Editing a nanobody against a Piscirickettsiaceae peptidyl-prolyl isomerase

A glutamate stood out at this site, a negative charge right beside a patch of phenylalanines and leucines. It belonged to a peptidyl-prolyl cis-trans isomerase from Piscirickettsiaceae, and the binder was a 124-residue nanobody. All structures and binding outcomes here were computed, not measured.

Target sequence: MTEQTTKKESDPTGELPRVTESSSLGIVFRLSLADGEEVEATQEDEIFRFEMGDGELFPALEQWLVGLELGTRAQLGLSPAQAFGEPDPSNVHRMPRSDFPESMALEAGFVVGLNTPSGDEVPATVLAVDDDVVTLDFNHPLAGKALNFDVTVVEIDGQAMTS

Starting nanobody: QVQLVESGGGLVQAGDSLRLACAASGIKVAYQDLGWFRQAPGKEREYIARIESPGPSIYYADSVKGRYTISRDNAKNTAYLQMNSLKPEDTANYYCAADRLLRQKKNGDDFDYWGQGTQVTVSS

A model of the two together, with the target as the first chain:
């Protein structure tokens, strides 16, 4: 009676790679607001590549990506706290129109530079222009917004899904 | 698809002003860091200005500081570069560039999207 030479049915070395805290990743993604408005997405045939742990992504996204298998498509909701934070009302300032050059075009939605006391220039969004007052917002435009992240992991450490 | 299209270049005299525009499609300039670069013939590309969405700062290269002003109009999805007191050495092809929002750290002048450029020529 001859024993079979059959290998074991489970071979963990044959499994697809999974994201680790130090992986180099390629992803395809769509980032949107809760109402479905697109904020950003990879273009057709584009792969967004980055290194885990080098500070490029929100920490919540990196933690959530850990353990995903190559080829996984997944969706994650991000609260404002996990993304760009809550808006701070103290970051909205009213300034005299006379503080701005007459030649500067100011309308709601314009982003203009303002000098800090240290001499740095920071951007601010014009919320409103009244006769003698400009209302400026220094908050991130996505502050207070929940985001939806639709991602497909297409490369891990240089390995791509191949047929 | 993401496109950045520069316009407003041309031939001007020294001391003149010129306003460049960068019209974007496929991304929203409200959510992106935007930069301006220039390249004179036979020279390396120069990083001249950046406006963050909203972030800690606006940057200008020393060669243009005080003469150039970067801004954007979120309603028109367009970035601008106002160039005053132009000099012959400002002659170059000018490019706008945008970073991807998901990319939290800047890598200097390594932007994700680039325009085709608009030529500015300043004669003496």
């Amino acid at each position: 009676m001859t024993e079979q030479t059959t290998k074991k049915e489970s071979d963990p070395t044959g499994e697809l790679p999974r994201v680790t805290e130090s992986s180099s990743l390629g992803i395809v993604f769509r980032l949107s607001l809760a109402d479905g408005e697109e904020v950003e997405a990879t273009q057709e045939d584009e792969i967004f590549r980055f290194e885990m742990g080098d500070g490029e992504l929100f920490p919540a996204l990196e933690q959530w990506l850990v353990g995903l298998e190559l080829g996984t498509r997944a969706q994650l909701g991000l609260s404002p706290a996990q993304a760009f934070g809550e808006p701070d009302p103290s970051n909205v300032h009213r300034m005299p129109r006379s503080d701005f050059p007459e030649s500067m075009a100011l309308e709601a939605g314009f982003v203009v530079g303002l000098n800090t006391p240290s001499g740095d220039e920071v951007p601010a969004t014009v919320l409103a222009v009244d006769d003698d007052v400009v209302t400026l917002d220094f908050n991130h435009p996505l502050a207070g917004k929940a985001l939806n992240f639709d991602v497909t992991v297409v490369e891990i450490d240089g390995q791509a899904m191949t047929s | 698809q993401v496109q950045l299209v520069e316009s407003g270049g041309g031939l001007v005299q020294a001391g003149d002003s010129l306003r460049l525009a960068c019209a974007a499609s496929g991304i929203k300039v409200a959510y992106q860091d935007l930069g301006w670069f220039r390249q004179a013939p036979g020279k390396e590309r120069e990083y001249i200005a950046r406006i963050e969405s909203p972030g800690p700062s606006i940057y200008y290269a020393d060669s243009v500081k005080g003469r150039y002003t970067i801004s954007r109009d979120n309603a028109k999805n367009t970035a601008y570069l106002q160039m005053n007191s132009l000099k012959p050495e400002d002659t170059a092809n000018y490019y706008c560039a945008a970073d991807r929002l998901l990319r939290q750290k800047k890598n200097g002048d390594d932007f994700d999207y680039w325009g085709q450029g608009t030529q500015v020529t300043v004669s003496s």

Numbering is sequential along each chain and follows no antibody scheme. In the starting model that glutamate, target E40, formed a salt bridge with binder R100 and hydrogen bonds with the CDR3 backbone, while binder L101 and L102 lay against the hydrophobic patch. CDR1 reached target V39, P141 and L142, CDR2 ran along target E121 to P123, and the framework made backbone hydrogen bonds with target G109 and V111. Each variant was built on the best design so far, the incumbent, and compared with it.

The edits A30I+L101N in the binder were predicted to weaken binding. Binder N101 kept the backbone hydrogen bond to target E40 but lost the leucine's contact with target F84, while I30 settled against target P141. A polar amide probably suited the hydrophobic patch poorly, though the two edits were not separated.

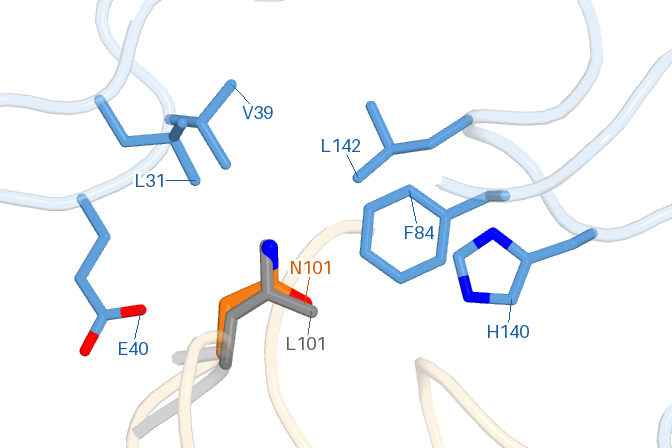
L101N near target E40, F84 and L142, with the old side chain gray, the new one orange and target residues blue. Dashes in these pictures mark polar contacts in a single prediction; the discussion ignores those that don't recur across predictions.

The G55R+I58M variant showed reduced predicted binding. Binder I58 had paired its backbone with target E121 and lain along E121, V122 and P123. Methionine reached target G113 but gave up the pairing and V122, and R55 only grazed target H140. A beta-branched residue may have held this stretch in a better shape for strand pairing.

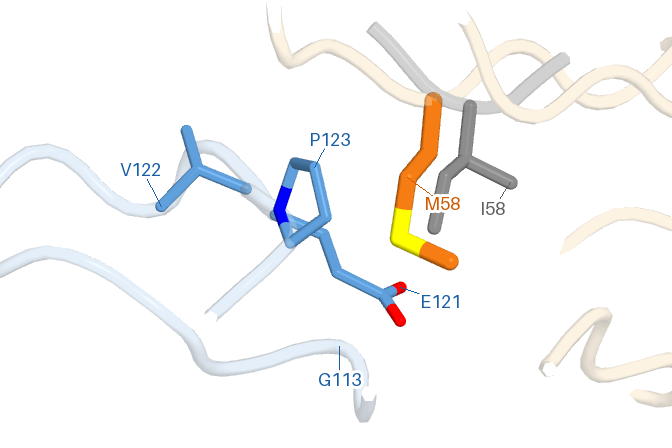
I58M beside target G113, E121, V122 and P123.

The R103I+Y113I variant, set against the incumbent, was modelled as a weaker binder. Binder I103 still touched target F48 and E56 but could not replace the arginine's salt bridge to E56, a plausible cost. Binder position 113 also lost its faint contact with the target.

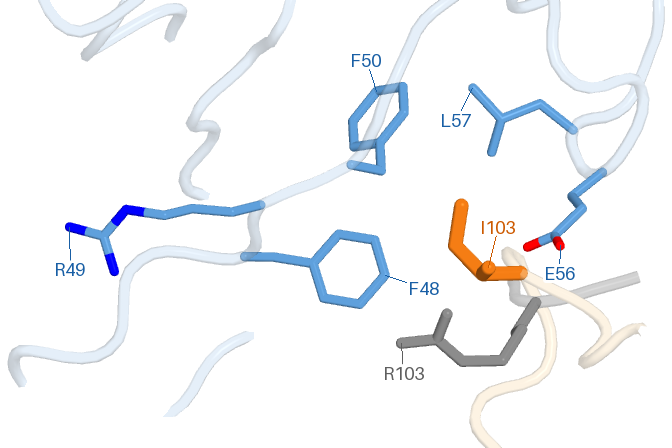
R103I near target F48, R49 and E56.

When introduced into this binder, S57R+L101Y impaired predicted binding. The tyrosine covered more than leucine had, adding target L31, V39, E40 and L142 to F84, while binder R57 stayed peripheral. These contacts did not explain the decline, although binder Y31 slipped off target P141 and binder R100 off target F29.

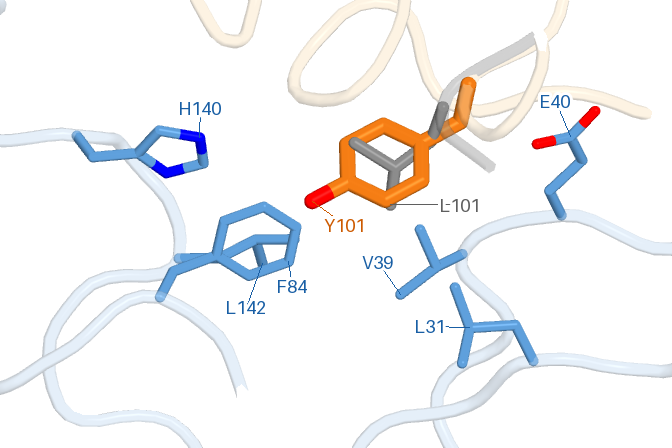
L101Y among target L31, V39, F84 and L142.

As a result of S53W+R100S, predicted affinity increased, and both edits were carried forward. Where serine had only brushed the target, binder W53 spread across target P123, N139, H140 and P141. Binder S100 gave up the arginine's salt bridges to target E40 and E46, but hydrogen-bonded to E40 and still touched target F48. Aromatic rings stack well on prolines, so the tryptophan offered an attractive explanation, but neither edit was tested alone.

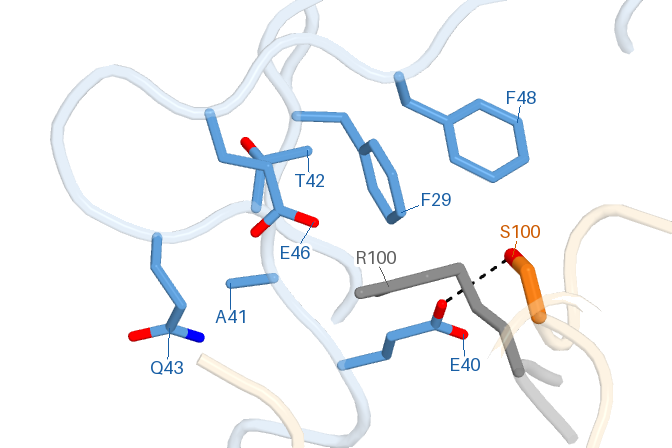
R100S near target F29, E40, E46 and F48.

P56S+Y113L gave a worse predicted binder than the new incumbent. In that incumbent, binder P56 rested on target P123, and binder Y113 leaned on target E40 and hydrogen-bonded to it. Serine loosened the first contact and leucine abandoned the second, so either lost ring could have mattered.

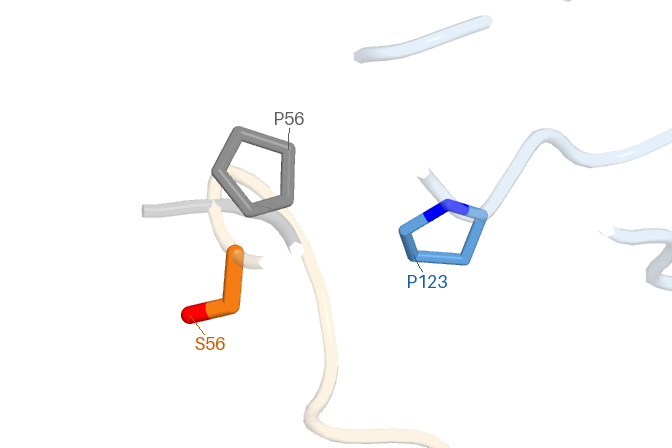
P56S beside target P123.

The CDR1 edits V29S+L34M left predicted binding about as it was. Neither position made lasting contact with the target before or after, which fitted the neutral result. The incumbent stayed.

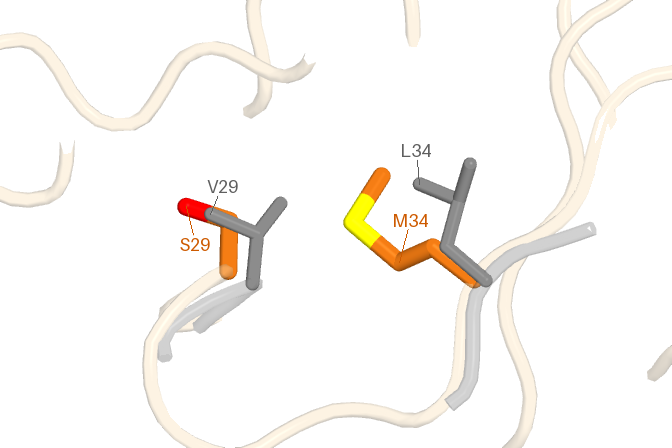
V29S+L34M, with no target residue close enough to draw.

The Y31R+L101K variant showed greatly reduced predicted binding. Binder Y31 had covered target V39, P141 and L142, and binder L101 had touched target L31 and L142. The variant could not be placed reliably on the target, so its new contacts were unknown. Putting positive charges against this nonpolar surface was the likely problem.

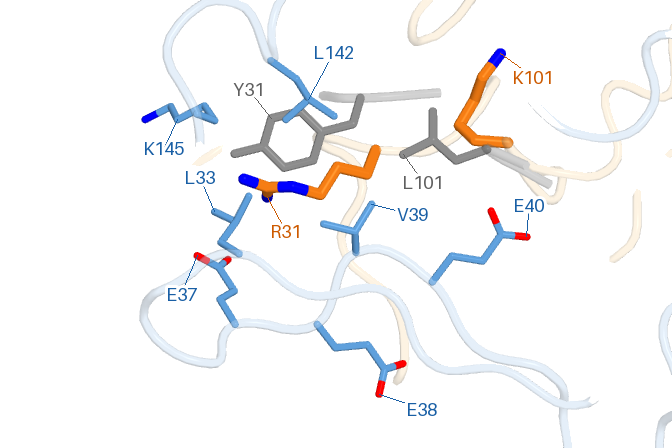
Y31R+L101K with target E37, V39, E40 and L142.

Set against the incumbent, W53I+L102I was a weaker binder in the model. Binder I53 held target H140 and P141 but no longer reached P123 or N139. Binder I102 stayed in the hydrophobic patch and added target L57, yet lost the backbone hydrogen bond to target F58. Staying hydrophobic seemed insufficient when reach and shape changed.

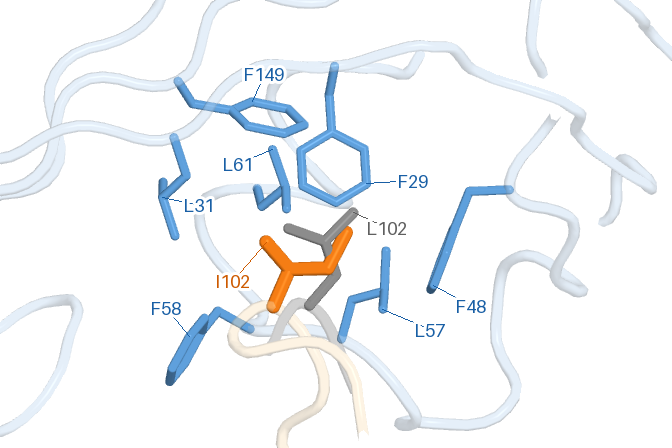
L102I among target F29, F48, L57, L61 and F149.

Introducing I58P+L101I impaired computed binding. Proline has no backbone NH to donate, and binder P58 lost both the pairing with target E121 and the contact with target P123. Binder I101 touched more of the patch, including target V39 and F84. As with I58M, a broken backbone pairing accompanied the decline and may have caused it.

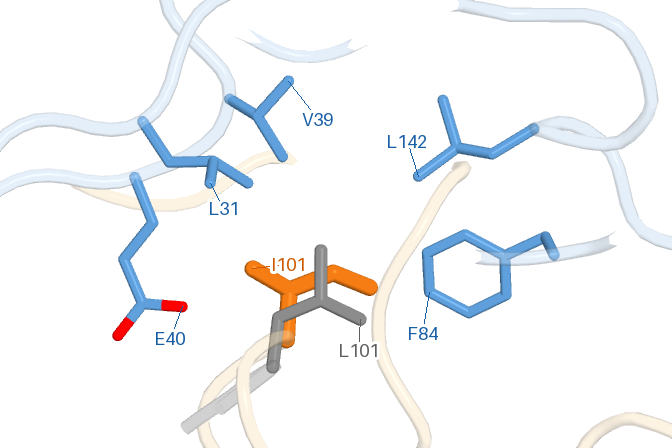
L101I among target L31, V39, F84 and L142.

With W53N+L101Q, predicted affinity fell sharply. Of the tryptophan's broad footprint, binder N53 retained only target H140. Binder Q101 kept its backbone bond to target E40 but set a polar side chain among target L31, V39, F84 and L142. Burying an amide without a partner is costly, and that probably compounded the lost aromatic surface.

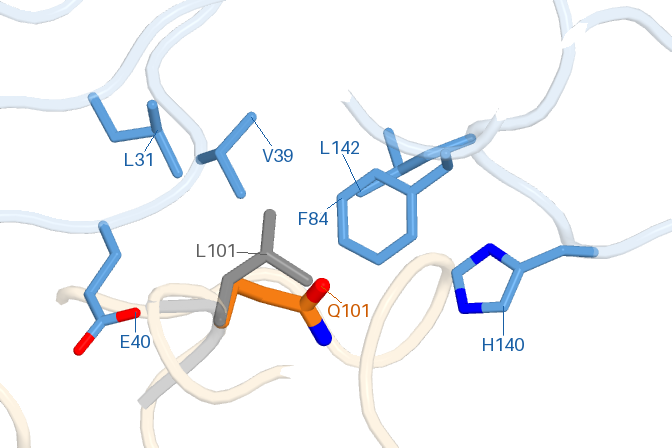
L101Q near target L31, V39, E40 and F84.

K28Y+L101F brought essentially no change in predicted binding and was not kept. Binder Y28 exchanged the lysine's packing against target V39 for a backbone hydrogen bond to it, and F101 added target V39 and F84 to the leucine's contacts. A larger nonpolar residue at 101 appeared tolerable, at least in this pairing.

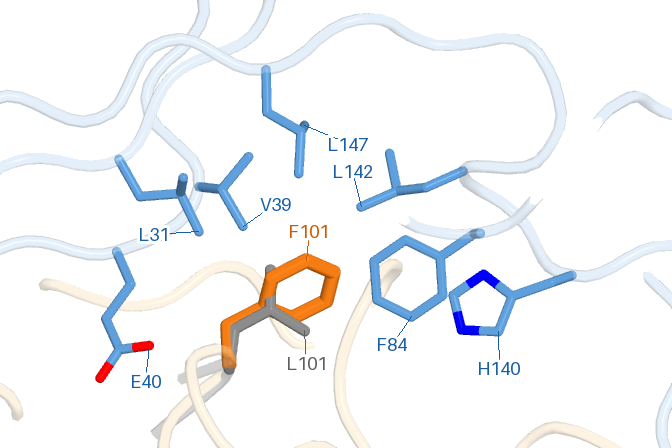
L101F among target L31, V39, F84 and L142.

The CDR3 edits L102F+Y113N were predicted to weaken binding. Binder F102 reached target L31 and L57 but lost L61 and the backbone bond to F58, while binder N113 let go of target E40. CDR1 also loosened from target V39, E40 and P141. Either the added bulk at 102 or the missing ring at 113 could have shifted the loops.

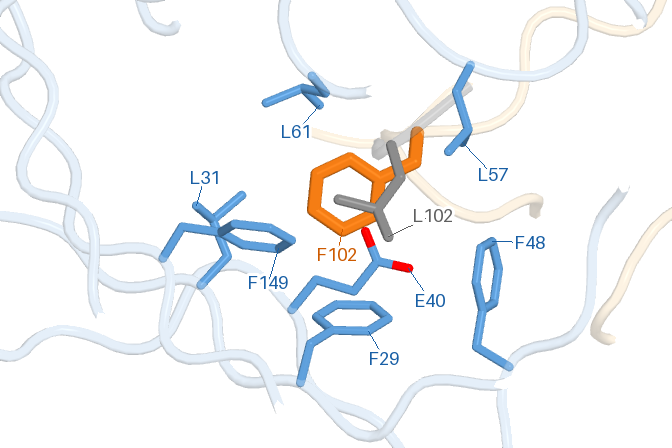
L102F among target F29, L31, F48, L57 and F149.

The L102P+N107A variant showed roughly unchanged predicted binding, so the incumbent remained. Binder P102 touched only target F29 and F149, and A107 lost the asparagine's hydrogen bond to target E56. New hydrogen bonds from binder R103 and K105 to the backbone of target R49 and D54, respectively, may have compensated.

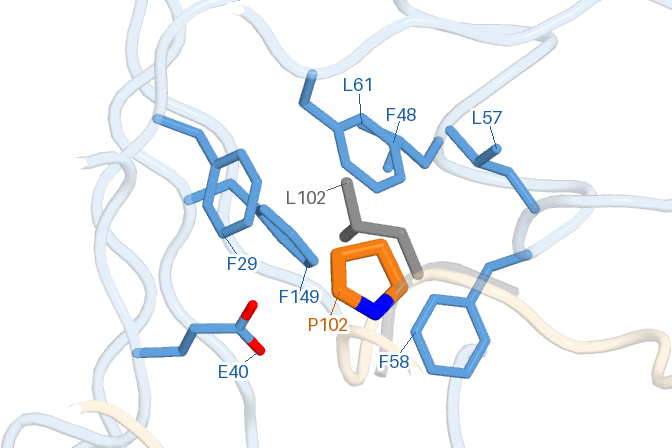
L102P near target F29, F48 and F149.

Compared with the incumbent, A30G+S100L was modelled as an equivalent binder and was not adopted. Binder L100 traded the serine's hydrogen bond to target E40 for packing against target F29 and E40, while the backbone of binder L102 regained its bond to E40. Position 30 remained marginal. The exchanges appeared to cancel out.

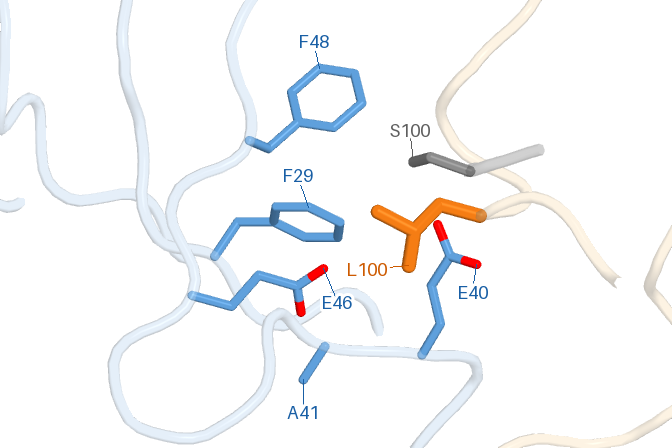
S100L beside target F29, E40 and F48.

When introduced together, R103G+Y113F impaired predicted binding. Glycine removed the salt bridge to target E56, and phenylalanine, lacking a hydroxyl, lost the hydrogen bond to target E40. The result echoed the R103I variant and suggested that the arginine's charge was useful, though position 113 had changed on both occasions.

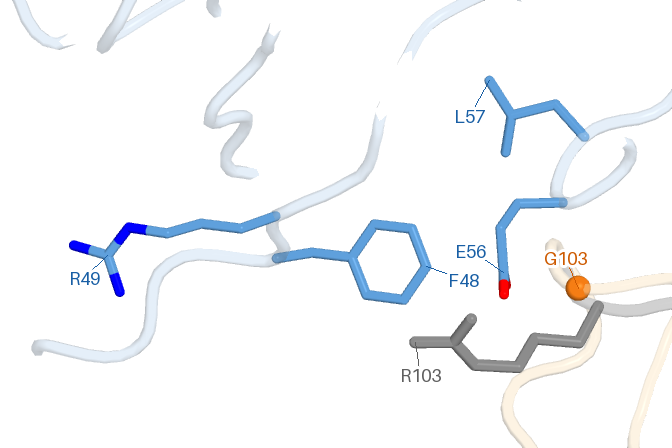
R103G near target F48, R49 and E56.

As a result of G26K+Y113F, predicted affinity rose, and this variant became the incumbent. Binder K26 only skimmed target V39, E40 and Q43, much as the glycine had skimmed that edge, and F113 again lost the hydrogen bond to target E40. Direct contacts therefore did not explain the gain. Elsewhere, binder R103 gained target F48 and a hydrogen bond to the backbone of target R49, while binder L102 lost its bond to target F58. This resettling of CDR3, or an added positive charge near an acidic surface, may have helped.

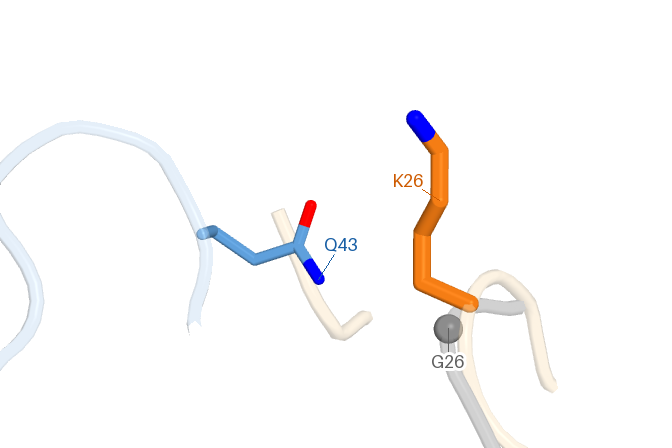
G26K near target Q43.

Y31R+S100T made a far worse predicted binder. Binder T100 reproduced the serine's contacts with target E40 and F48. Binder R31 gained a salt bridge to target E37 and still touched target L142, but lost V39 and P141. Both variants carrying Y31R fared very poorly, which suggested that a salt bridge could not replace the ring's nonpolar coverage.

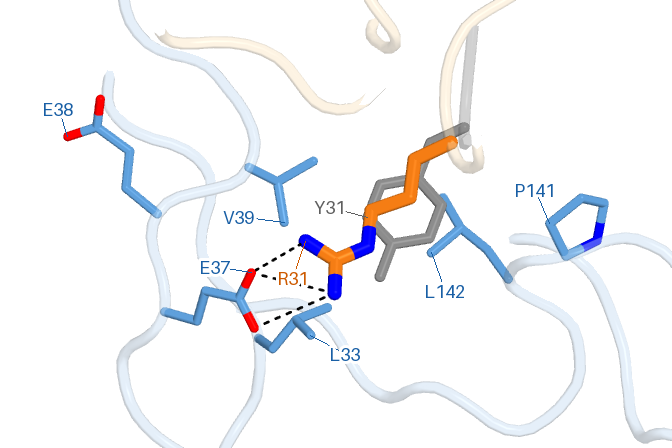
Y31R near target E37, V39, P141 and L142.

The best design overall carried G26K+S53W+R100S+Y113F. It was predicted to bind far better than the starting nanobody, with a confidently modelled interface.

Final sequence: QVQLVESGGGLVQAGDSLRLACAASKIKVAYQDLGWFRQAPGKEREYIARIEWPGPSIYYADSVKGRYTISRDNAKNTAYLQMNSLKPEDTANYYCAADSLLRQKKNGDDFDFWGQGTQVTVSS

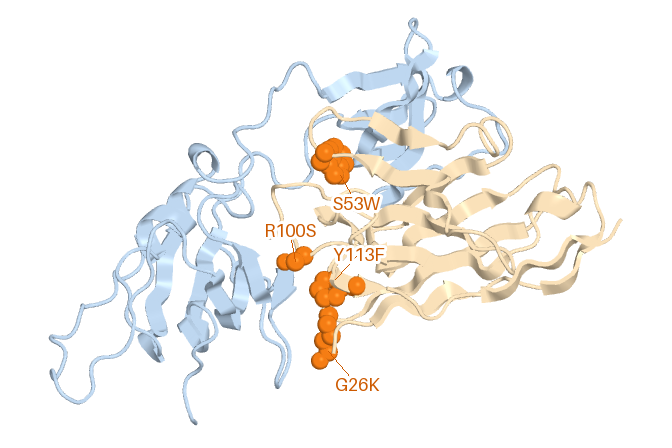
The final complex, with the target pale blue, the binder pale orange and the side chains that differ from the start as orange spheres.

The predictions favored a binder that covered the target's nonpolar surfaces and hydrogen-bonded along their edges, although paired edits made each positional preference an inference. Aromatic residues suited binder position 31, over target V39, P141 and L142, and position 53, across target P123, H140 and P141. Leucines at binder 101 and 102 served the hydrophobic patch, with phenylalanine tolerated at 101 and proline at 102. Binder I58 supported backbone pairing with target E121, P56 rested on target P123, and R103 supplied the charge for target E56. The backbone bonds from binder R72, N74 and Q104 were also part of the final interface, but those residues were never edited.

Near target E40, serine or leucine served at binder 100 without a salt bridge, and every variant that removed the aromatic ring at binder 113 did worse. The predictions argued against arginine at 31, polar or charged residues at 101, smaller residues in place of W53, and replacing I58 or R103. Extra contacts alone were a poor guide, since several variants touched more of the hydrophobic patch and were still predicted to bind less well.